# Minibinder changes against a Thalassoglobus polyketide cyclase / dehydrase and lipid transport protein

Target sequence: MPVFENTSSLACSVEGLFDFMSRPENVVKVSNPDLGIKFVSPPETLSQGVELEFQIASFGQIHTLKYQVVEYNSPSLIVEEQREGPMKAWRHHHIYQAGPDGCSKIDRVEFEPPGGMVGFFLTEAKIIDQLEDGMFIRDQKLKEFIEQGIIS

Starting binder: SIKEIIKEQIEEAAEQLKDDEMKTAIVVAFFVVFEDSKKSDIEAVEELIEKMKAFVEKNKDNEDHKKIVEAFEELIKEIEKLLEEVKKQ

Predicted structure:
Amino acid sequence: MPVFENTSSLACSVEGLFDFMSRPENVVKVSNPDLGIKFVSPPETLSQGVELEFQIASFGQIHTLKYQVVEYNSPSLIVEEQREGPMKAWRHHHIYQAGPDGCSKIDRVEFEPPGGMVGFFLTEAKIIDQLEDGMFIRDQKLKEFIEQGIIS
Amino acid sequence: SIKEIIKEQIEEAAEQLKDDEMKTAIVVAFFVVFEDSKKSDIEAVEELIEKMKAFVEKNKDNEDHKKIVEAFEELIKEIEKLLEEVKKQ
């Protein structure tokens, strides 16, 4: 099973980042705007077992995705699994650790690409490239919010 | 731009397909090449043609995929013509 891993070093507290990222509204703010993420009746804050439904405007179509929070351990860990979506499998570990400069956030994504005709074009290599781009954008936006004092 | 012209052609071809997986695949073919920030539009078009030809070759004898193969064959012709016109300038 392919694995993508990214580590971000951020000048904020573990608790501050965890609380910020635990709110679906804030996840949208640090996402690639081209995805046009829209949550369907999201909770204000994530918790154990919460199901997340959202739509993205991508590839000329509206896609509905469903994820579930399968592990929630504040302030150090959130694990999400795909229940409905384009991948055969998708599991995302959000790990928060204290570091010398503040917080170290690790994103570990285990995934299985789609099969069939879609999988001919949307390969493991392309999915990893998109994850890298997404992490770059997210980290830039997180750093902006930290500089603004929105995340402490 | 050549990207926007091709995008419109891809969307029109996808609209003519009834199968949701086929619609998704044809649209995904476009976006995977044009979301590569390391390529110029011309390089992305050349890669798109290459990937569509590879799909056609792999699927030409699959009756269940006949309609998407025909859609890609028509797109290849149109996109190659457009690319040739752009390169003459």
């Amino acid at each position: 099973m392919p694995v993508f891993e990214n580590t971000s070093s951020l000048a904020c507290s573990v608790e501050g980042l965890f609380d910020f990222m635990s709110r679906p509204e804030n996840v949208v703010k640090v996402s690639n705007p081209d995805l046009g993420i829209k949550f369907v009746s999201p909770p204000e804050t994530l918790s154990q077992g919460v199901e997340l439904e959202f739509q993205i405007a991508s590839f000329g179509q509206i896609h509905t995705l469903k994820y579930q929070v399968v592990e929630y351990n504040s302030p150090s860990l959130i694990v999400e699994e795909q229940r409905e979506g384009p991948m055969k499998a998708w599991r995302h570990h959000h790990i928060y650790q204290a570091g010398p400069d503040g917080c170290s956030k690790i994103d570990r994504v285990e995934f299985e690409p789609p099969g069939g005709m879609v999988g001919f074009f949307l390969t493991e290599a392309k999915i990893i490239d998109q994850l890298e781009d997404g992490m770059f954008i997210r980290d830039q936006k997180l750093k902006e919010f930290i500089e603004q004092g929105i995340i402490s | 731009s050549i990207k926007e012209i091709i995008k419109e052609q891809i969307e029109e071809a996808a609209e003519q397909l009834k199968d949701d997986e086929m619609k998704t695949a044809i649209v995904v073919a476009f976006f995977v090449v044009f979301e590569d920030s390391k390529k110029s539009d011309i390089e992305a078009v050349e890669e798109l043609i290459e990937k569509m030809k590879a799909f056609v070759e792999k699927n030409k004898d699959n009756e269940d995929h006949k309609k998407i193969v025909e859609a890609f064959e028509e797109l290849i012709k149109e996109i190659e013509k457009l690319l040739e016109e752009v390169k003459k300038q």

All structures and binding effects here were computed, not measured in a laboratory.

## F30A+E35Q+A44K

Binder Phe30 (helix 2) and Ala44 (helix 3) had no stable target contacts, while Glu35 (helix 2) lay against target Phe59. Together, the changes appeared to favor predicted binding, and this variant became the reference. Ala30 and binder helix 1 now met Phe59, perhaps because the smaller side chain made room. Gln35 only grazed the target, and Lys44 found no partner.

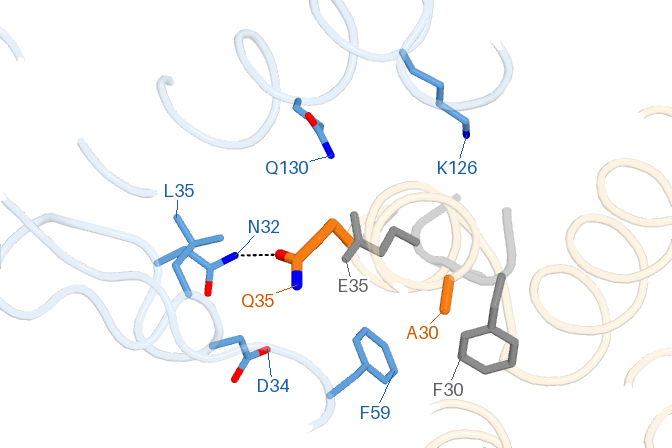
E35Q and F30A near target Asp34, Phe59 and Gln130, with old side chains gray, new ones orange and target residues blue. Throughout, dashed lines are the polar contacts of just the one model drawn; a bond that most other predictions lack is treated as absent in the text.

## I10T+K23R+D36P

Binder Ile10 (helix 1) rested on target Phe59, Lys23 (helix 2) brushed target Gln61, and loop residue Asp36 sat near the like-charged target Asp133. All told, the variant was predicted to bind far more weakly. No reliable pose emerged, so contacts cannot explain the result, though threonine offers less hydrophobic surface and proline restricts the backbone.

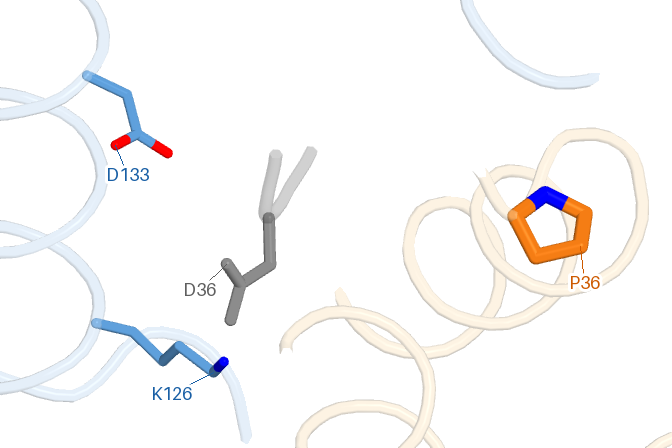
D36P overlaid on the earlier pose, with target Lys126 and Asp133.

## E21H+V32L+Q35N

In binder helix 2, Glu21 hydrogen-bonded to the target's Met117 backbone, Val32 touched target Leu122 and Lys126, and Gln35 made only glancing contacts. For this binder, the combination greatly hindered predicted binding. Leu32 reached more of the target and Asn35 stayed peripheral, but His21 lost the hydrogen bond, a plausible cost.

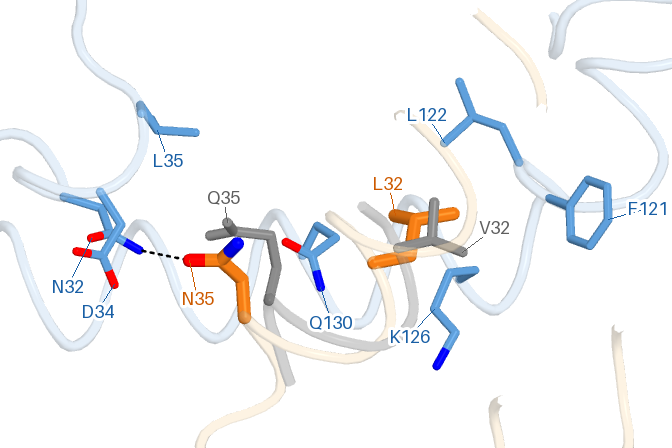
V32L and Q35N near target Asp34, Phe121, Lys126 and Gln130.

## K7S+Q35T+K51M

Binder Lys7 (helix 1) touched target Phe59, Gln35 skimmed the surface around target Asp34, and Lys51 (helix 3) lay on target Phe121. Predicted affinity rose, making this the new reference. Ser7 and Met51 kept those partners, while Thr35 settled against target Asp34 and Leu35 and hydrogen-bonded to target Gln130. Threonine's methyl and hydroxyl may suit this mixed surface, although no variant isolated its effect.

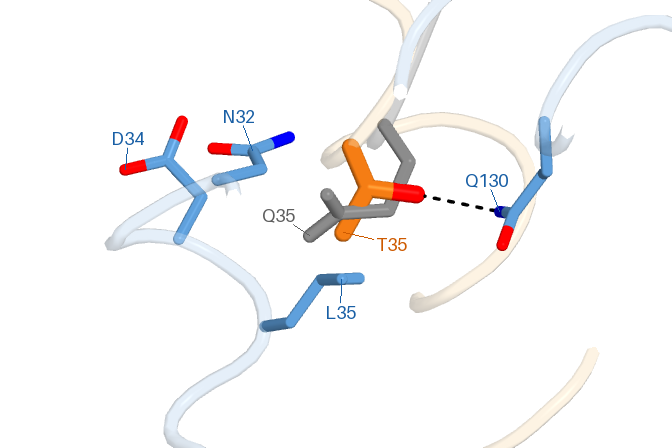
Q35T with target Asn32, Asp34, Leu35 and Gln130.

## V27I+F72L

Binder Val27 (helix 2) contacted target Phe59 and Gln61, and Phe72 (helix 4) contacted target Phe121. The prediction showed no real departure from the reference, which was kept. Ile27 added target Ser58, while Leu72 scarcely reached Phe121. A small gain and loss may have cancelled, or neither mattered much.

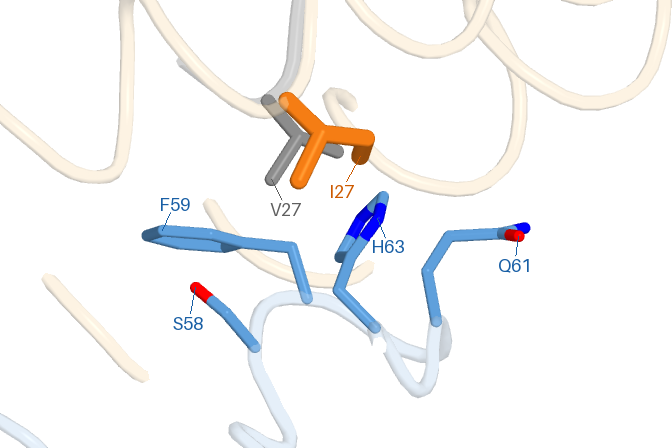
V27I with target Ser58, Phe59, Gln61 and His63.

## K23H+T35Q+K39W

Binder Lys23 brushed target Gln61, Thr35 hydrogen-bonded to target Gln130, and loop residue Lys39 sat near the like-charged target Lys126. As a set, these changes appeared to disfavor predicted binding. His23 leaned on Gln61 and Trp39 found no steady partner. Gln35 lost the hydrogen bond and the packing on target Asp34, consistent with threonine fitting better here.

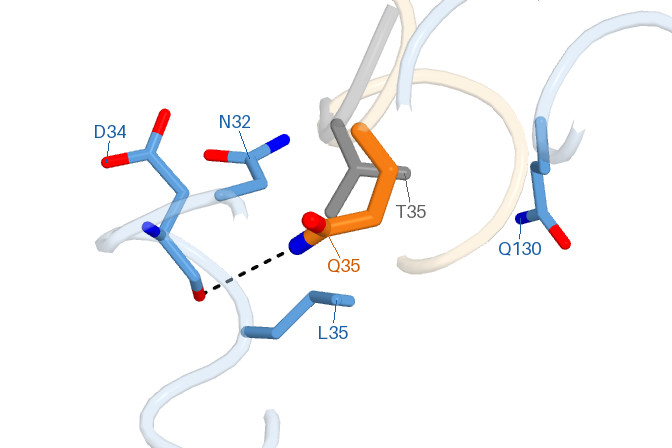
T35Q with target Asn32, Asp34, Leu35 and Gln130.

## D36M+K38R

In the binder loop after helix 2, Asp36 sat close to target Asp133, and Lys38 hardly reached it. This variant was predicted to bind more strongly and became the reference. Met36 lay along target Asp129, Gln130 and Asp133, while Arg38 formed a salt bridge with Asp133 and rested on target Phe136. Removing a repelling carboxylate and pairing the target's charge probably both suited this acidic patch.

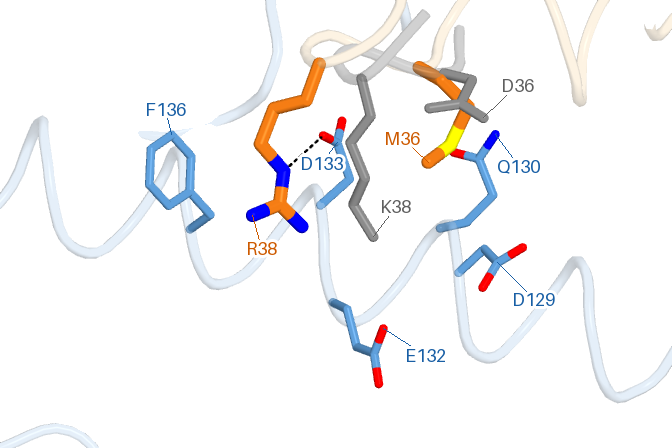
K38R and D36M near target Asp129, Gln130, Asp133 and Phe136.

## M36F+R38H

Binder Met36 covered target Asp129, Gln130 and Asp133, and Arg38 bridged to Asp133. Swapping both hindered predicted binding. Phe36 shifted toward target Leu122 and Lys126. His38 hydrogen-bonded to Asp133 but lost the salt bridge and target Phe136, probably being too short and mostly uncharged.

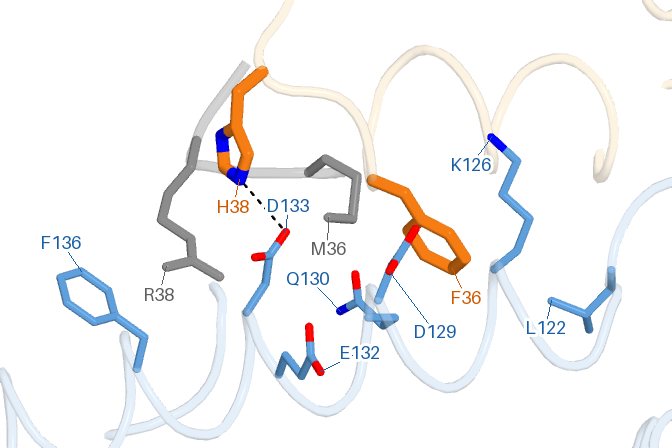
M36F and R38H near target Leu122, Lys126, Asp133 and Phe136.

## E21D+A25L+F72P

Binder Glu21 hydrogen-bonded to target Met117, Ala25 (helix 2) nestled against target Met117, Val118 and Phe121, and Phe72 touched Phe121. Predicted affinity was far below the reference's. Without a trustworthy pose, the causes are guesses: aspartate may fall short, leucine may crowd the site, and proline may break helix 4.

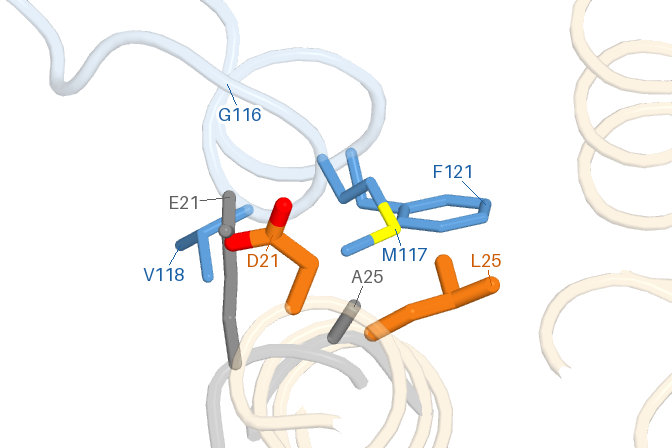
A25L and E21D overlaid on the earlier pose, with target Met117, Val118 and Phe121.

## E15S+A30M+R38W

Binder Glu15 (helix 1) had no lasting target contact, Ala30 touched target Phe59, and Arg38 paired with target Asp133. The prediction was a steep decline. Ser15 remained uninvolved, and Trp38 touched Asp133 with no charge to offer. Met30 kept Phe59 while binder Ile10 lost it, suggesting crowding.

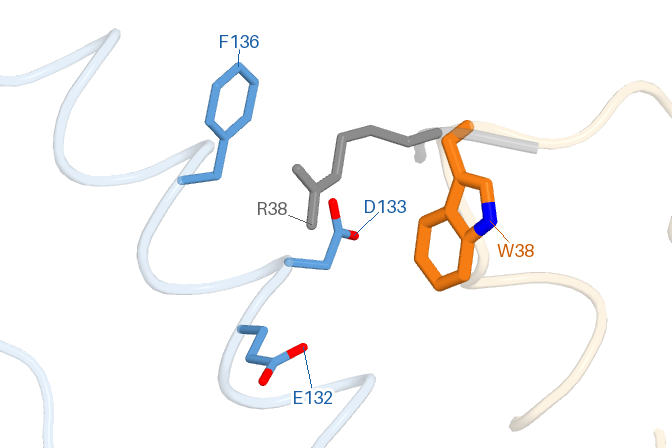
R38W with target Glu132, Asp133 and Phe136.

## A29F+F31V+S37Y

In binder helix 2, Ala29 faced target Phe121 and Phe31 covered target Leu35, Ile56 and Ser58. Loop residue Ser37 hydrogen-bonded to target Asp133. Jointly, the changes strongly disfavored predicted binding. The model found no dependable pose, but the added rings may have overfilled tight sites while valine underfilled a hydrophobic one.

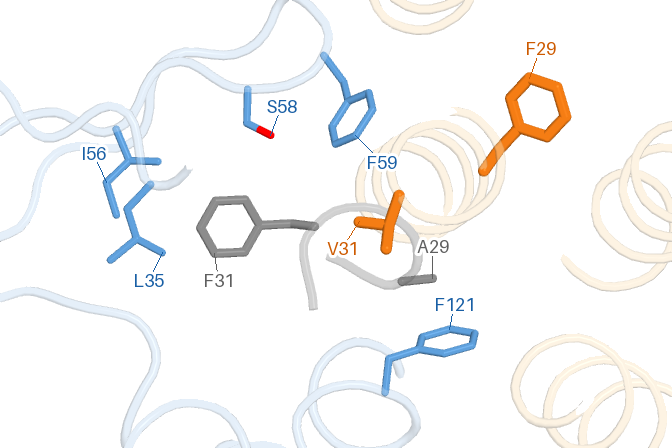
F31V and A29F overlaid on the earlier pose, with target Leu35, Ile56, Ser58 and Phe121.

## E15G+R38K+F55M

Binder Glu15 had no steady partner, Arg38 engaged target Asp133 and Phe136, and Phe55 (helix 3) lay against target Met117, Phe120 and Phe121. Overall, the variant was expected to bind much more weakly. Lys38 kept the salt bridge but lost Phe136. Met55 kept its partners, yet binder Glu21 and Met22 let go of Met117. That patch may have loosened, and Gly15, which just grazed target Gln61, may have destabilized helix 1.

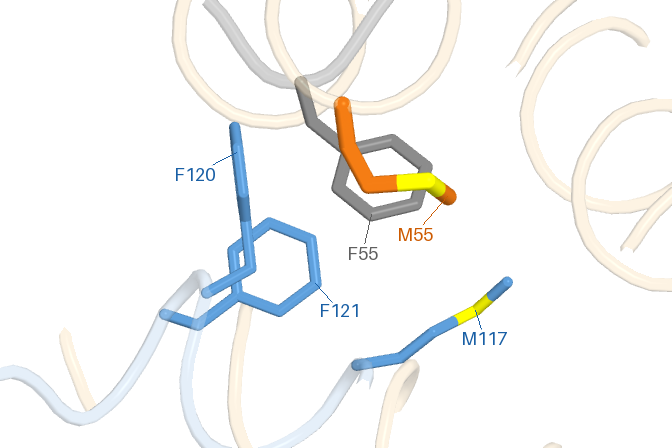
F55M with target Met117, Phe120 and Phe121.

## A29W+F55Y

Binder Ala29 and Phe55 both touched target Phe121, and Phe55 also met target Met117 and Phe120. This pair hindered predicted binding severely. Trp29 still touched Phe121, but Tyr55 lost Met117, and binder Lys23 and Thr24 lost contacts with target Gln61 and His63. The extra bulk may have displaced helix 2.

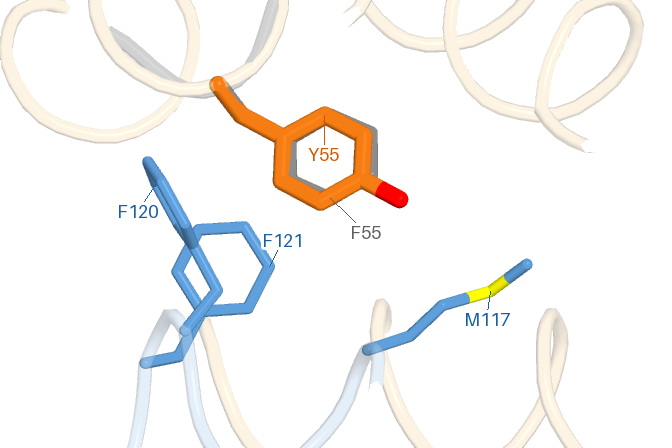
F55Y with target Met117, Phe120 and Phe121.

## K23D+V32P+F55M

Binder Lys23 and Val32 made backbone hydrogen bonds with target Gln61 and Gln130, respectively, and Phe55 sat against target Met117, Phe120 and Phe121. Computed affinity was much lower than the reference's. All these contacts survived, so they explain little. Binder Ala25 did lose target Val118, and Ala54 lost Phe120, perhaps because proline distorted helix 2 or methionine fitted less snugly.

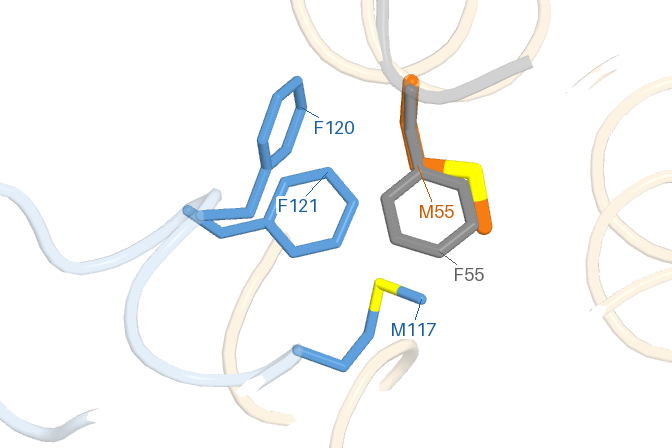
F55M beside target Met117, Phe120 and Phe121.

## I10G+A14G+R38N

In binder helix 1, Ile10 rested on target Phe59 and Ala14 skimmed target Gln61, while Arg38 paired with target Asp133. The prediction fell far short of the reference, and no credible pose remained to inspect. The glycines could have weakened the helix, and asparagine cannot form a salt bridge.

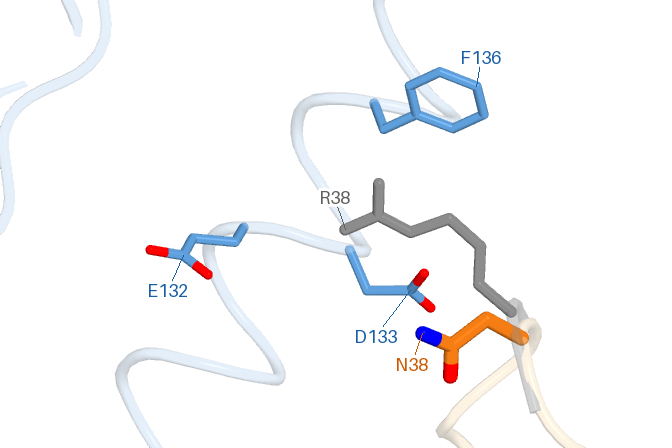
R38N with target Glu132, Asp133 and Phe136.

## The best design

The D36M+K38R variant finished best, carrying K7S+F30A+E35T+D36M+K38R+A44K+K51M relative to the start. It was predicted to bind far better than the starting binder, with a confidently modelled interface.

Final sequence: SIKEIISEQIEEAAEQLKDDEMKTAIVVAAFVVFTMSRKSDIEKVEELIEMMKAFVEKNKDNEDHKKIVEAFEELIKEIEKLLEEVKKQ

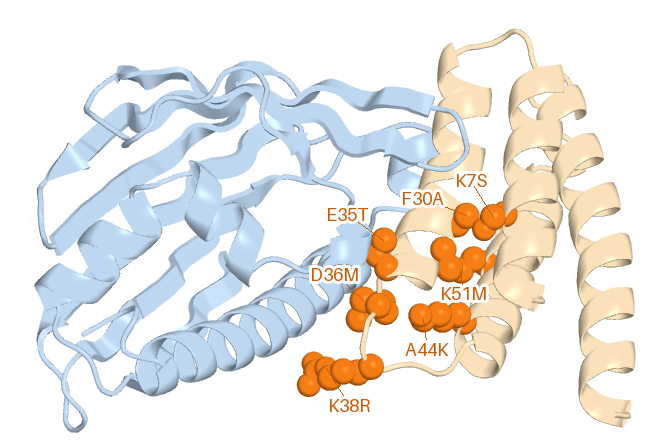
The final complex, with the target pale blue, the binder pale orange and side chains that differ from the start as orange spheres.

## What this target wants

Changes always came in groups, so these preferences are inferences.

Around target Met117, Val118, Phe120 and Phe121, the predictions favored close hydrophobic packing: small alanines at binder positions 25 and 29, phenylalanine at 55, and Glu21 reaching the Met117 backbone. Met51 also fitted here, and a variant with Leu72 was tolerated.

At target Phe59, they favored Ile10, a small residue at 30, and valine or isoleucine at 27, with binder Phe31 covering nearby target Leu35 and Ile56.

Along target Gln130, Asp133 and Phe136, they favored a compact hydrogen-bonding Thr35, an uncharged, flexible Met36, a small polar Ser37, and Arg38, which supplied both charge and packing.

The predictions argued against acidic side chains beside target Asp133, extra bulk at binder positions 25, 29 and 30, replacing Arg38 or Phe55, and putting glycine or proline into the binder's helices.